# Designing a nanobody against CRISPR-associated endoribonuclease Cas2 2

The target, CRISPR-associated endoribonuclease Cas2 2: MVRLVITYDIRKDKIRNKLFRLLERYGAWKQYSVFELEINPVHKVELFHSIADLIEDTDRVRIYDLCERCQGKITELGEVSPDKMQVVI

The starting nanobody, numbered sequentially along its chain: QVQLVESGGGLVQPGGSLRLSCAASGFTLSDYKNAWFRQAPGKEREGVSWLLGSNGFTTYVDSVKDRFTISRHNANNTVYLQMNMLKPEDTAIYYCAAVPRSVVSPYAPAYQYWGQGTQVTVSS

Computed backbone of the complex, before any changes:
């Protein structure tokens, strides 16, 4: 498993909404245009293919592999980002 | 009439470099997703690198990232794999492949056109 931070700047609302829905399947929305997710290497390749197929040449997506040690150094200021595990049935 | 022909394989020492070429005829490579796969003895064919868009979006498996570079020269209808810092684990038959852009899967069973393969051997 690897931890990814995905940031994006997408021009068209339709494409941005599709990207949002794609990323929700894998991880947690943290703030506008930022997701964090855990993924195995095989699914990482699939995700990259899906992102590449969706976005246009003028769109921007930056993806950071976050090592385990670096995960313990994340600092949040202001309003704390939501976690995805808040499911109430 | 549709063909992919690989070349540039061979025997190389660890740490060495090779450049593989894949010339396409009967179709335009840039209309397709292009990929390199490899198959080591006793193993399944695995994807190595992909060229996904007309603007050159590329991705790699982690084991070759920063050592291998996929590229395409549209005027020659040819895709390349530059392989640097080669390791014995990179020893395999390397295949060029193409699939219509509508296909999302990165895996070998989804790919439509295949070359015959070129052997790369990394050994001292």
């Amino acid at each position: 498993m690897v931890r990814l931070v995905i940031t994006y700047d997408i021009r068209k609302d339709k494409i941005r909404n599709k990207l949002f829905r794609l990323l929700e399947r894998y991880g947690a929305w943290k703030q506008y245009s930022v997701f964090e997710l855990e993924i195995n290497p095989v699914h990482k390749v699939e995700l990259f293919h899906s992102i590449a197929d969706l976005i246009e040449d003028t769109d921007r997506v930056r993806i950071y592999d976050l090592c385990e040690r670096c995960q313990g150094k994340i600092t949040e200021l202001g309003e704390v980002s939501p976690d995805k595990m808040q499911v109430v049935i | 009439q549709v063909q992919l022909v690989e070349s540039g394989g061979g025997l190389v020492q660890p740490g060495g470099s090779l450049r593989l070429s894949c010339a396409a005829s009967g179709f335009t490579l840039s209309d397709y997703k292009n990929a390199w796969f490899r198959q080591a003895p006793g193993k399944e064919r695995e994807g190595v690198s992909w060229l996904l868009g007309s603007n050159g979006f590329t991705t790699y498996v982690d084991s070759v990232k920063d050592r291998f570079t996929i590229s395409r020269h549209n005027a020659n209808n040819t895709v390349y794999l530059q392989m640097n810092m080669l390791k014995p684990e990179d020893t395999a038959i390397y295949y060029c492949a193409a699939v219509p852009r509508s296909v999302v899967s990165p895996y070998a069973p989804a790919y439509q056109y295949w070359g015959q393969g070129t052997q790369v051997t990394v050994s001292s």

All structures and changes in binding described here are predictions, and none has been measured.

## The CDR3 and CDR2 loops

Trial 1 makes the substitution P106I in CDR3, and with it the binder is predicted to grip the target worse than the starting design does. The original proline rests against the target's helical residues V45, E46 and H49. With isoleucine, no reliable bound arrangement emerges, so there are no new contacts to compare. Proline is compact and restricts its own backbone, and the loop may depend on that shape. The starting design remains the current lead.

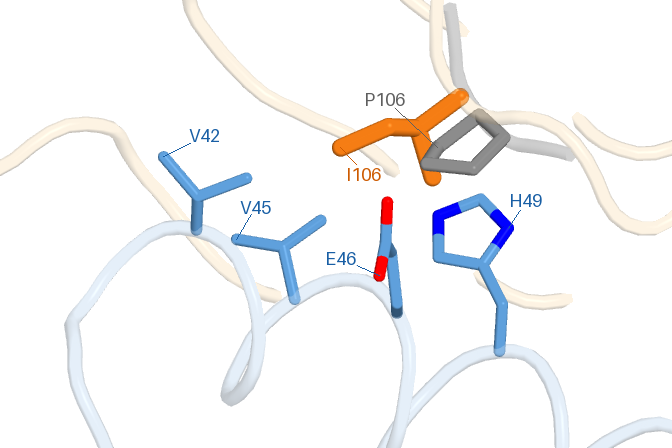
P106I is shown near target V42, V45, E46 and H49, with the old side chain in gray, the new one in orange and the target's residues in blue. In every panel, a dashed line is a polar contact in that particular model; some don't hold up in repeat predictions, and the text doesn't count them.

Trial 2 introduces G53R in CDR2, and the predicted verdict is that it stabilizes binding. Glycine has no side chain and makes no lasting contact. The arginine forms a salt bridge with target D57, hydrogen bonds to the backbone of target A52 and I55, and lies against A52 and E56. A long, positive side chain seems well suited to this spot, where a helix gives way to an acidic loop.

Elsewhere, binder V104 gains contact with target H49 and D53. The gain survives some apparent costs: binder K33 loses its salt bridge to target D53, binder Y107 leaves target V42, and binder K65 approaches the similarly charged target K44. G53R is carried forward in the current lead.

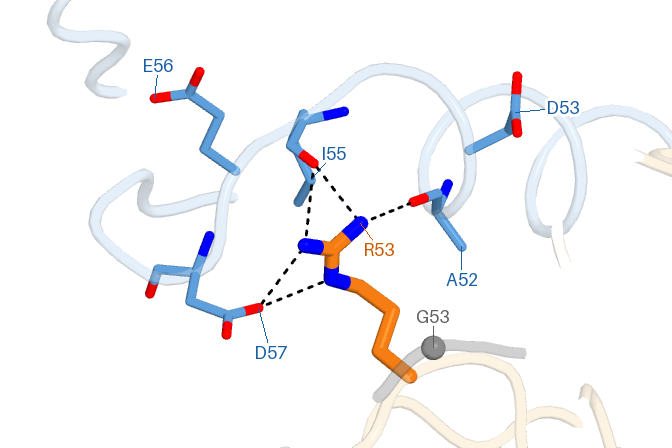
G53R is shown with target A52, D53, I55, E56 and D57.

In trial 3, the CDR2 substitution F57W is expected to leave the binder about as potent at binding as the current lead. Phenylalanine touches target I51, A52 and I55, while tryptophan keeps only A52 and I55. Binder N55 gains a hydrogen bond to target D57 and binder Y107 returns to target V42, but binder R53 stops leaning on target A52 and E56. The gains and losses may cancel, and phenylalanine stays.

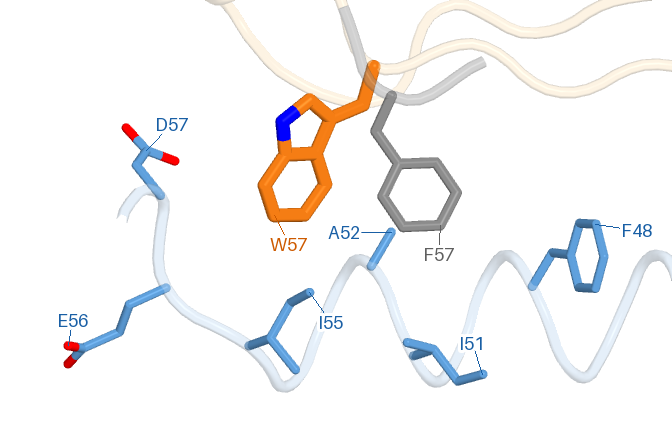
F57W is shown with target F48, I51, A52, I55, E56 and D57.

Trial 4 places P106L in CDR3, and this binder is predicted to hold the target far less well. In the current lead, the proline sits against target V45 and H49. With leucine, as with isoleucine, the complex cannot be modelled with confidence. Being hydrophobic is apparently not enough to stand in for this proline, and the substitution is dropped.

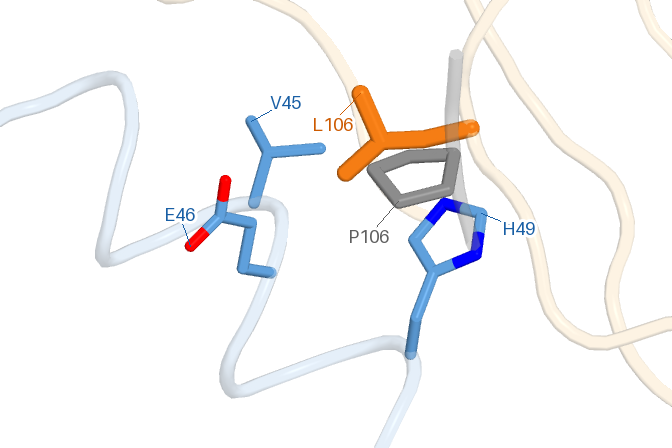
P106L is shown with target V45, E46 and H49.

## The helical face from target V42 to H49

Trial 5 tests T59I in CDR2, which is computed to be stabilizing for binding. Threonine touches target F48, and isoleucine reaches both F48 and H49. Both side chains branch close to the backbone, but isoleucine replaces the hydroxyl with a slightly longer hydrocarbon arm, which plausibly fits the target's rings better.

Binder N55 also gains a hydrogen bond to target D57, binder Y107 regains target V42, and binder K65 is no longer close to target K44. Binder R53 gives up its packing against target A52 and E56. The current lead becomes G53R/T59I.

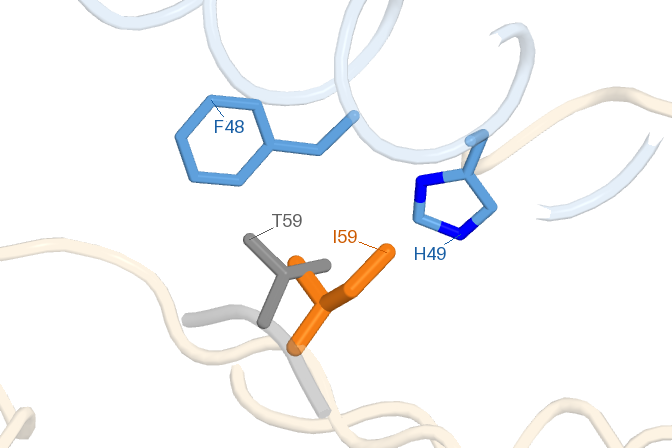
T59I is shown with target F48 and H49.

In trial 6, Y107N in CDR3 should, by prediction, leave binding about as strong as in the current lead. Tyrosine lies against target V42 and E46 and hydrogen bonds to E46. The smaller asparagine keeps only the hydrogen bond, and binder V104 loses touch with target H49. This suggests that the ring's packing adds little as long as a polar link to E46 remains. Tyrosine is retained.

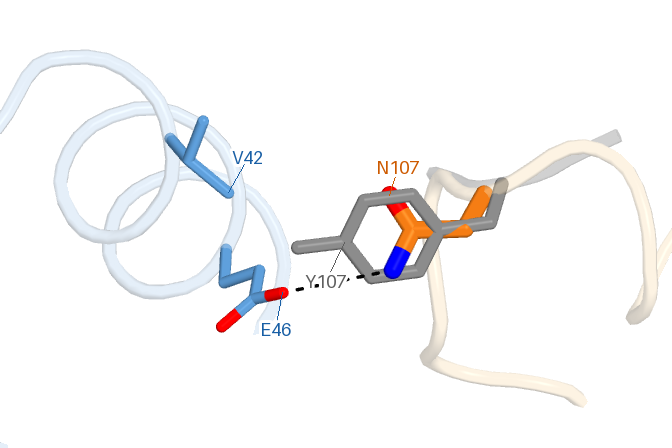
Y107N is shown with target V42 and E46.

With P106E in trial 7, the binder has a weaker predicted grip on the target. Glutamate still touches target E46 and H49, but it loses the proline's contact with V45 and brings a negative charge close to E46. The binder also loses the hydrogen bond from N55 to target D57, along with the packing of V104 on target H49 and of Y107 on target V42. Repulsion probably adds to the cost of removing the proline, and the current lead stands.

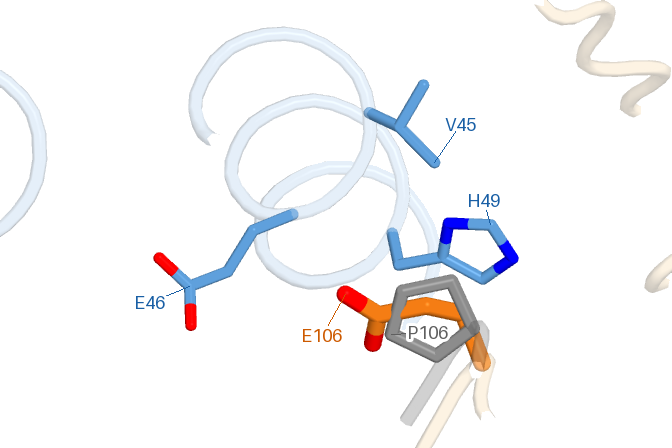
P106E is shown with target V45, E46 and H49.

Trial 8 tries P106Y, and the computed verdict is strongly destabilizing for binding. Tyrosine touches target V45, E46 and H49 just as proline does, so the local contacts do not explain the result. However, binder N55, V104 and Y107 lose the same interactions as in trial 7. Aliphatic, acidic and aromatic replacements all fare worse here, which suggests that the proline's small, rigid ring helps seat the wider interface. P106 stays.

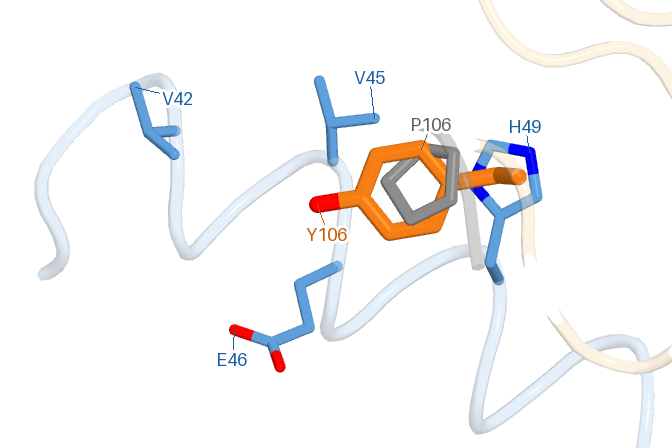
P106Y is shown with target V42, V45, E46 and H49.

In trial 9, I59F in CDR2 is predicted to make the binder far less potent at binding than the current lead. Phenylalanine keeps the isoleucine's contacts with target F48 and H49 and adds V45, while binder W50 gains a hydrogen bond to target H49. These additions do not account for the drop. The ring may be too bulky or too flat for a site that favors isoleucine over threonine, a reminder that more contact need not mean a better fit. Isoleucine is kept.

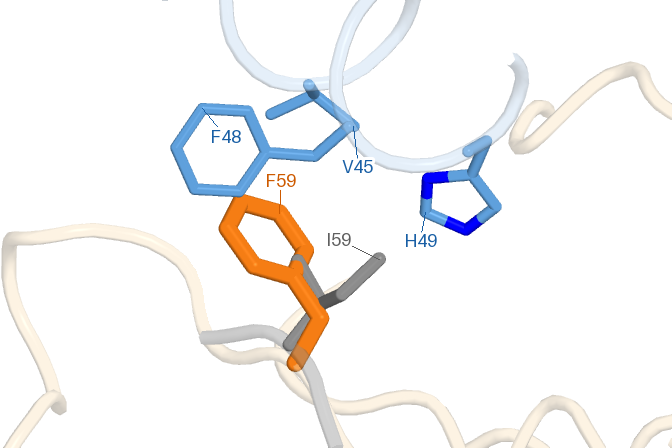
I59F is shown with target V45, F48 and H49.

## Polar side chains around the interface

With F57Y in CDR2, the binder in trial 10 is expected to grip the target about as well as before. Tyrosine preserves the phenylalanine's packing against target A52 and I55, and its hydroxyl adds a hydrogen bond to target D57. Such a bond may gain little when both partners must give up bonds to water to form it. The current lead is unchanged.

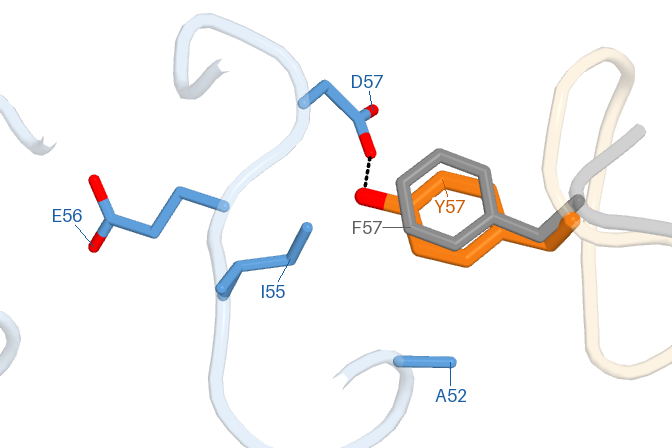
F57Y is shown with target A52, I55, E56 and D57.

Trial 11 makes the CDR3 substitution P109E, which is modelled as neutral for binding. Neither proline nor glutamate has a persistent contact with the target at this position. The same exchange is costly at binder position 106, so its effect seems to depend on whether the residue lies in the interface. P109E is not adopted.

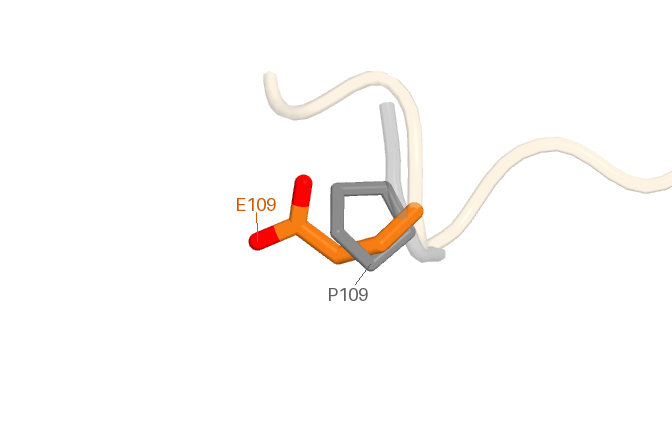
P109E is shown with no target residue close enough to be drawn.

In trial 12, Y107R in CDR3 leaves the binder's predicted affinity roughly level with that of the current lead. Arginine trades the tyrosine's hydrogen bond and packing for a salt bridge with target E46, and binder V104 loses contact with target H49. Tyrosine, asparagine and arginine each make a polar link to E46 and fare alike, so the form of that link seems to matter little. Tyrosine remains.

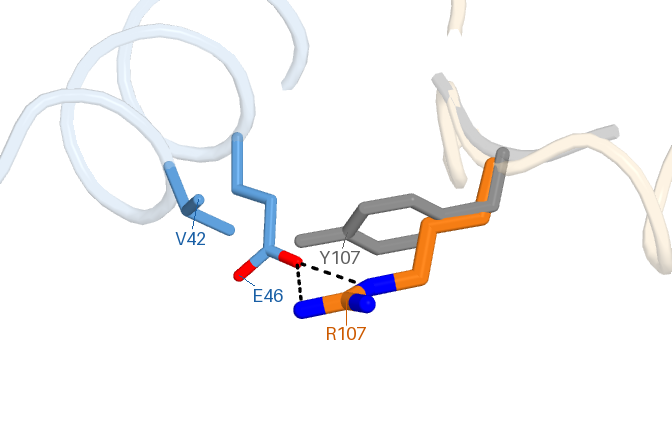
Y107R is shown with target V42 and E46.

Trial 13 puts K33R in CDR1, and the binder's computed hold on the target is about the same. In the current lead, the lysine only grazes target D53, whereas arginine forms a salt bridge with it. The attraction may be offset by the cost of stripping water from the charges and pinning down a flexible side chain. K33R is not carried forward.

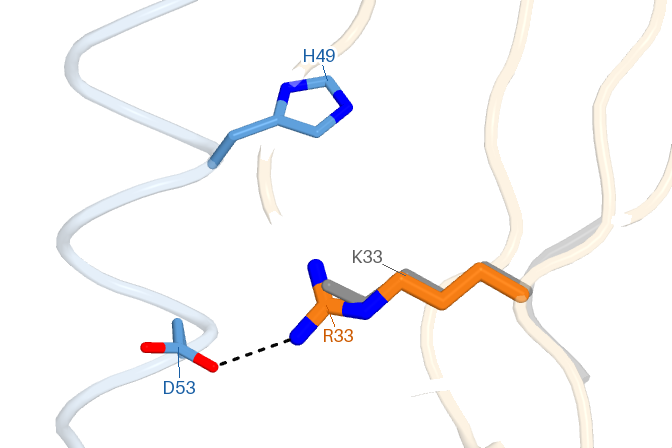
K33R is shown with target H49 and D53.

## CDR2 and the target loop from I55 to D57

Trial 14 applies F57W to the G53R/T59I design, and the predicted effect is stabilizing for binding. Phenylalanine touches target A52 and I55, while tryptophan covers these and extends over E56 and D57. The broader ring system probably helps by lying along more of the loop.

The same substitution makes little difference in trial 3, where it does not reach E56 or D57. The two backgrounds differ only by T59I, so the nearby isoleucine may influence how the tryptophan settles. A neutral substitution can therefore be worth retesting once its surroundings change. The current lead becomes G53R/F57W/T59I.

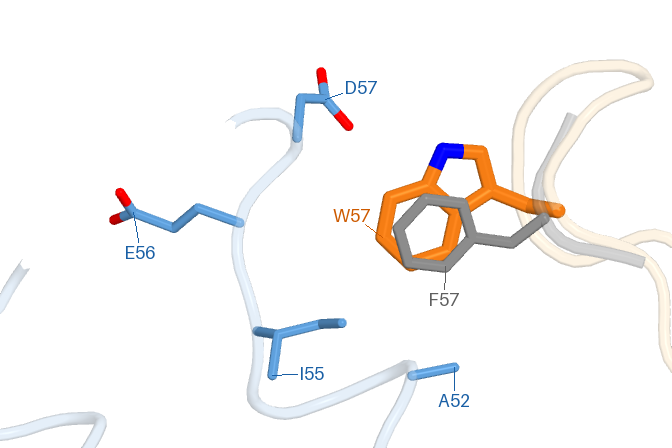
F57W is shown with target A52, I55, E56 and D57.

In trial 15, R53D in CDR2 is expected to render the binder less potent at binding than the current lead. The arginine's salt bridge to target D57 and its hydrogen bonds to the backbone of target A52 and I55 all disappear, and the aspartate finds no stable partner. Binder L52 also loses contact with target H49. Aspartate is short, cannot donate those hydrogen bonds and carries the same charge as this part of the target, which likely explains the loss. Arginine stays.

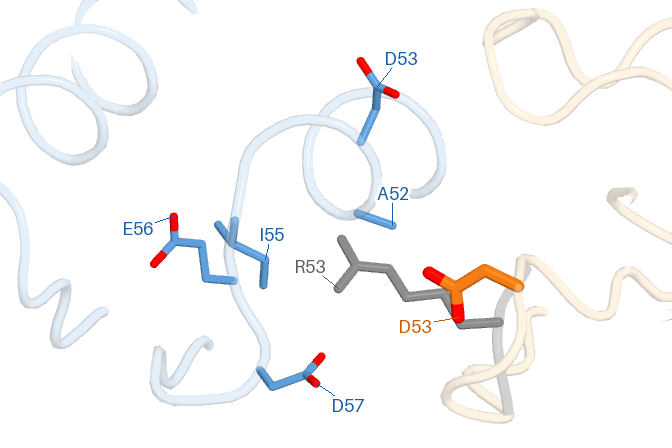
R53D is shown with target A52, D53, I55, E56 and D57.

Trial 16 tests W57R in CDR2, and with it the binder is predicted to grip the target far worse. The new arginine forms a salt bridge with target D57 and hydrogen bonds to the backbone of target A52 and I55, but of the tryptophan's broad packing it keeps only the contact with A52. Meanwhile, binder R53 loses its own salt bridge to D57 and its bond to A52.

Binder I59 gains contact with target A52, and binder V104 swaps its packing on target H49 for a backbone hydrogen bond, evidently without making up the loss. The arginines appear to compete for the same partners, so the binder sacrifices an aromatic surface to duplicate a role already filled. Tryptophan is kept.

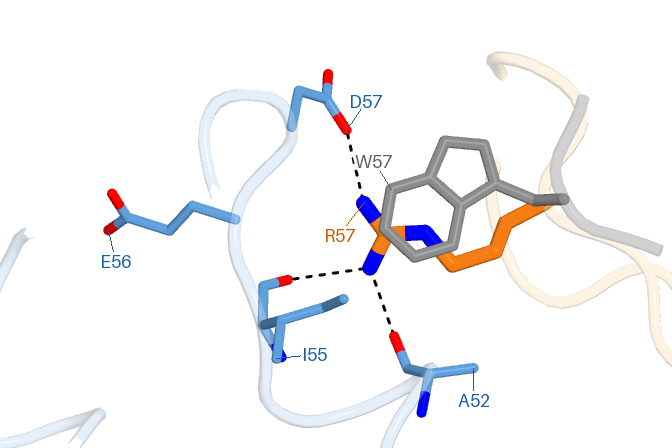
W57R is shown with target A52, I55, E56 and D57.

## The complex as a whole

The best design overall is G53R/F57W/T59I, with all its substitutions in CDR2. It is predicted to bind far better than the starting nanobody, and its modelled interface carries moderate confidence.

Its sequence is: QVQLVESGGGLVQPGGSLRLSCAASGFTLSDYKNAWFRQAPGKEREGVSWLLRSNGWTIYVDSVKDRFTISRHNANNTVYLQMNMLKPEDTAIYYCAAVPRSVVSPYAPAYQYWGQGTQVTVSS

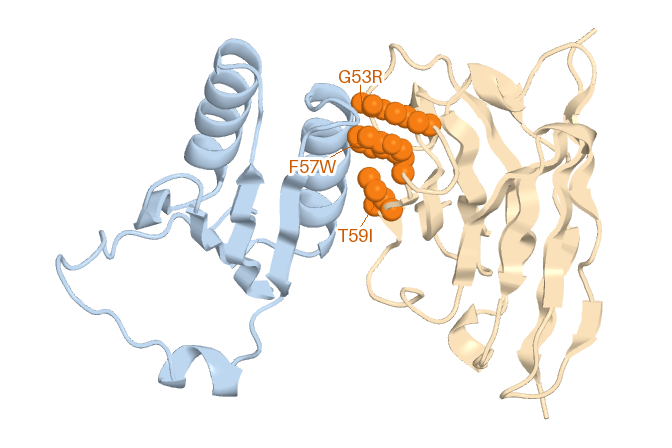
The whole final complex is shown with the target in pale blue, the binder in pale orange and the side chains that differ from the start as orange spheres.

## What this target wants from a binder

The predictions favor a binder that covers the target's helical face from V42 to D53 and reaches the loop from I55 to D57. At that loop, they favor a long, positive hydrogen bond donor at binder position 53 and an aromatic at position 57, with tryptophan best when I59 is present. On the helix, they favor a medium-sized, branched hydrophobic residue at binder position 59, against target F48 and H49, and proline at position 106, against target V45, E46 and H49.

Binder W50, L52 and V104 also gather around target H49, and the framework residue D62 pairs with target K44 while lying near the like-charged target D65, though no trial varies these positions. Binder position 107 accepts various polar partners for target E46, and the substitutions tried at 33 and 109 make little predicted difference.

The predictions argue against replacing the binder's P106, putting a bulky ring at 59, placing an acidic residue at 53, or adding an arginine at 57 beside R53. They favor side chains that fit their site and complement their neighbors, since an extra hydrogen bond or salt bridge often brings no computed gain.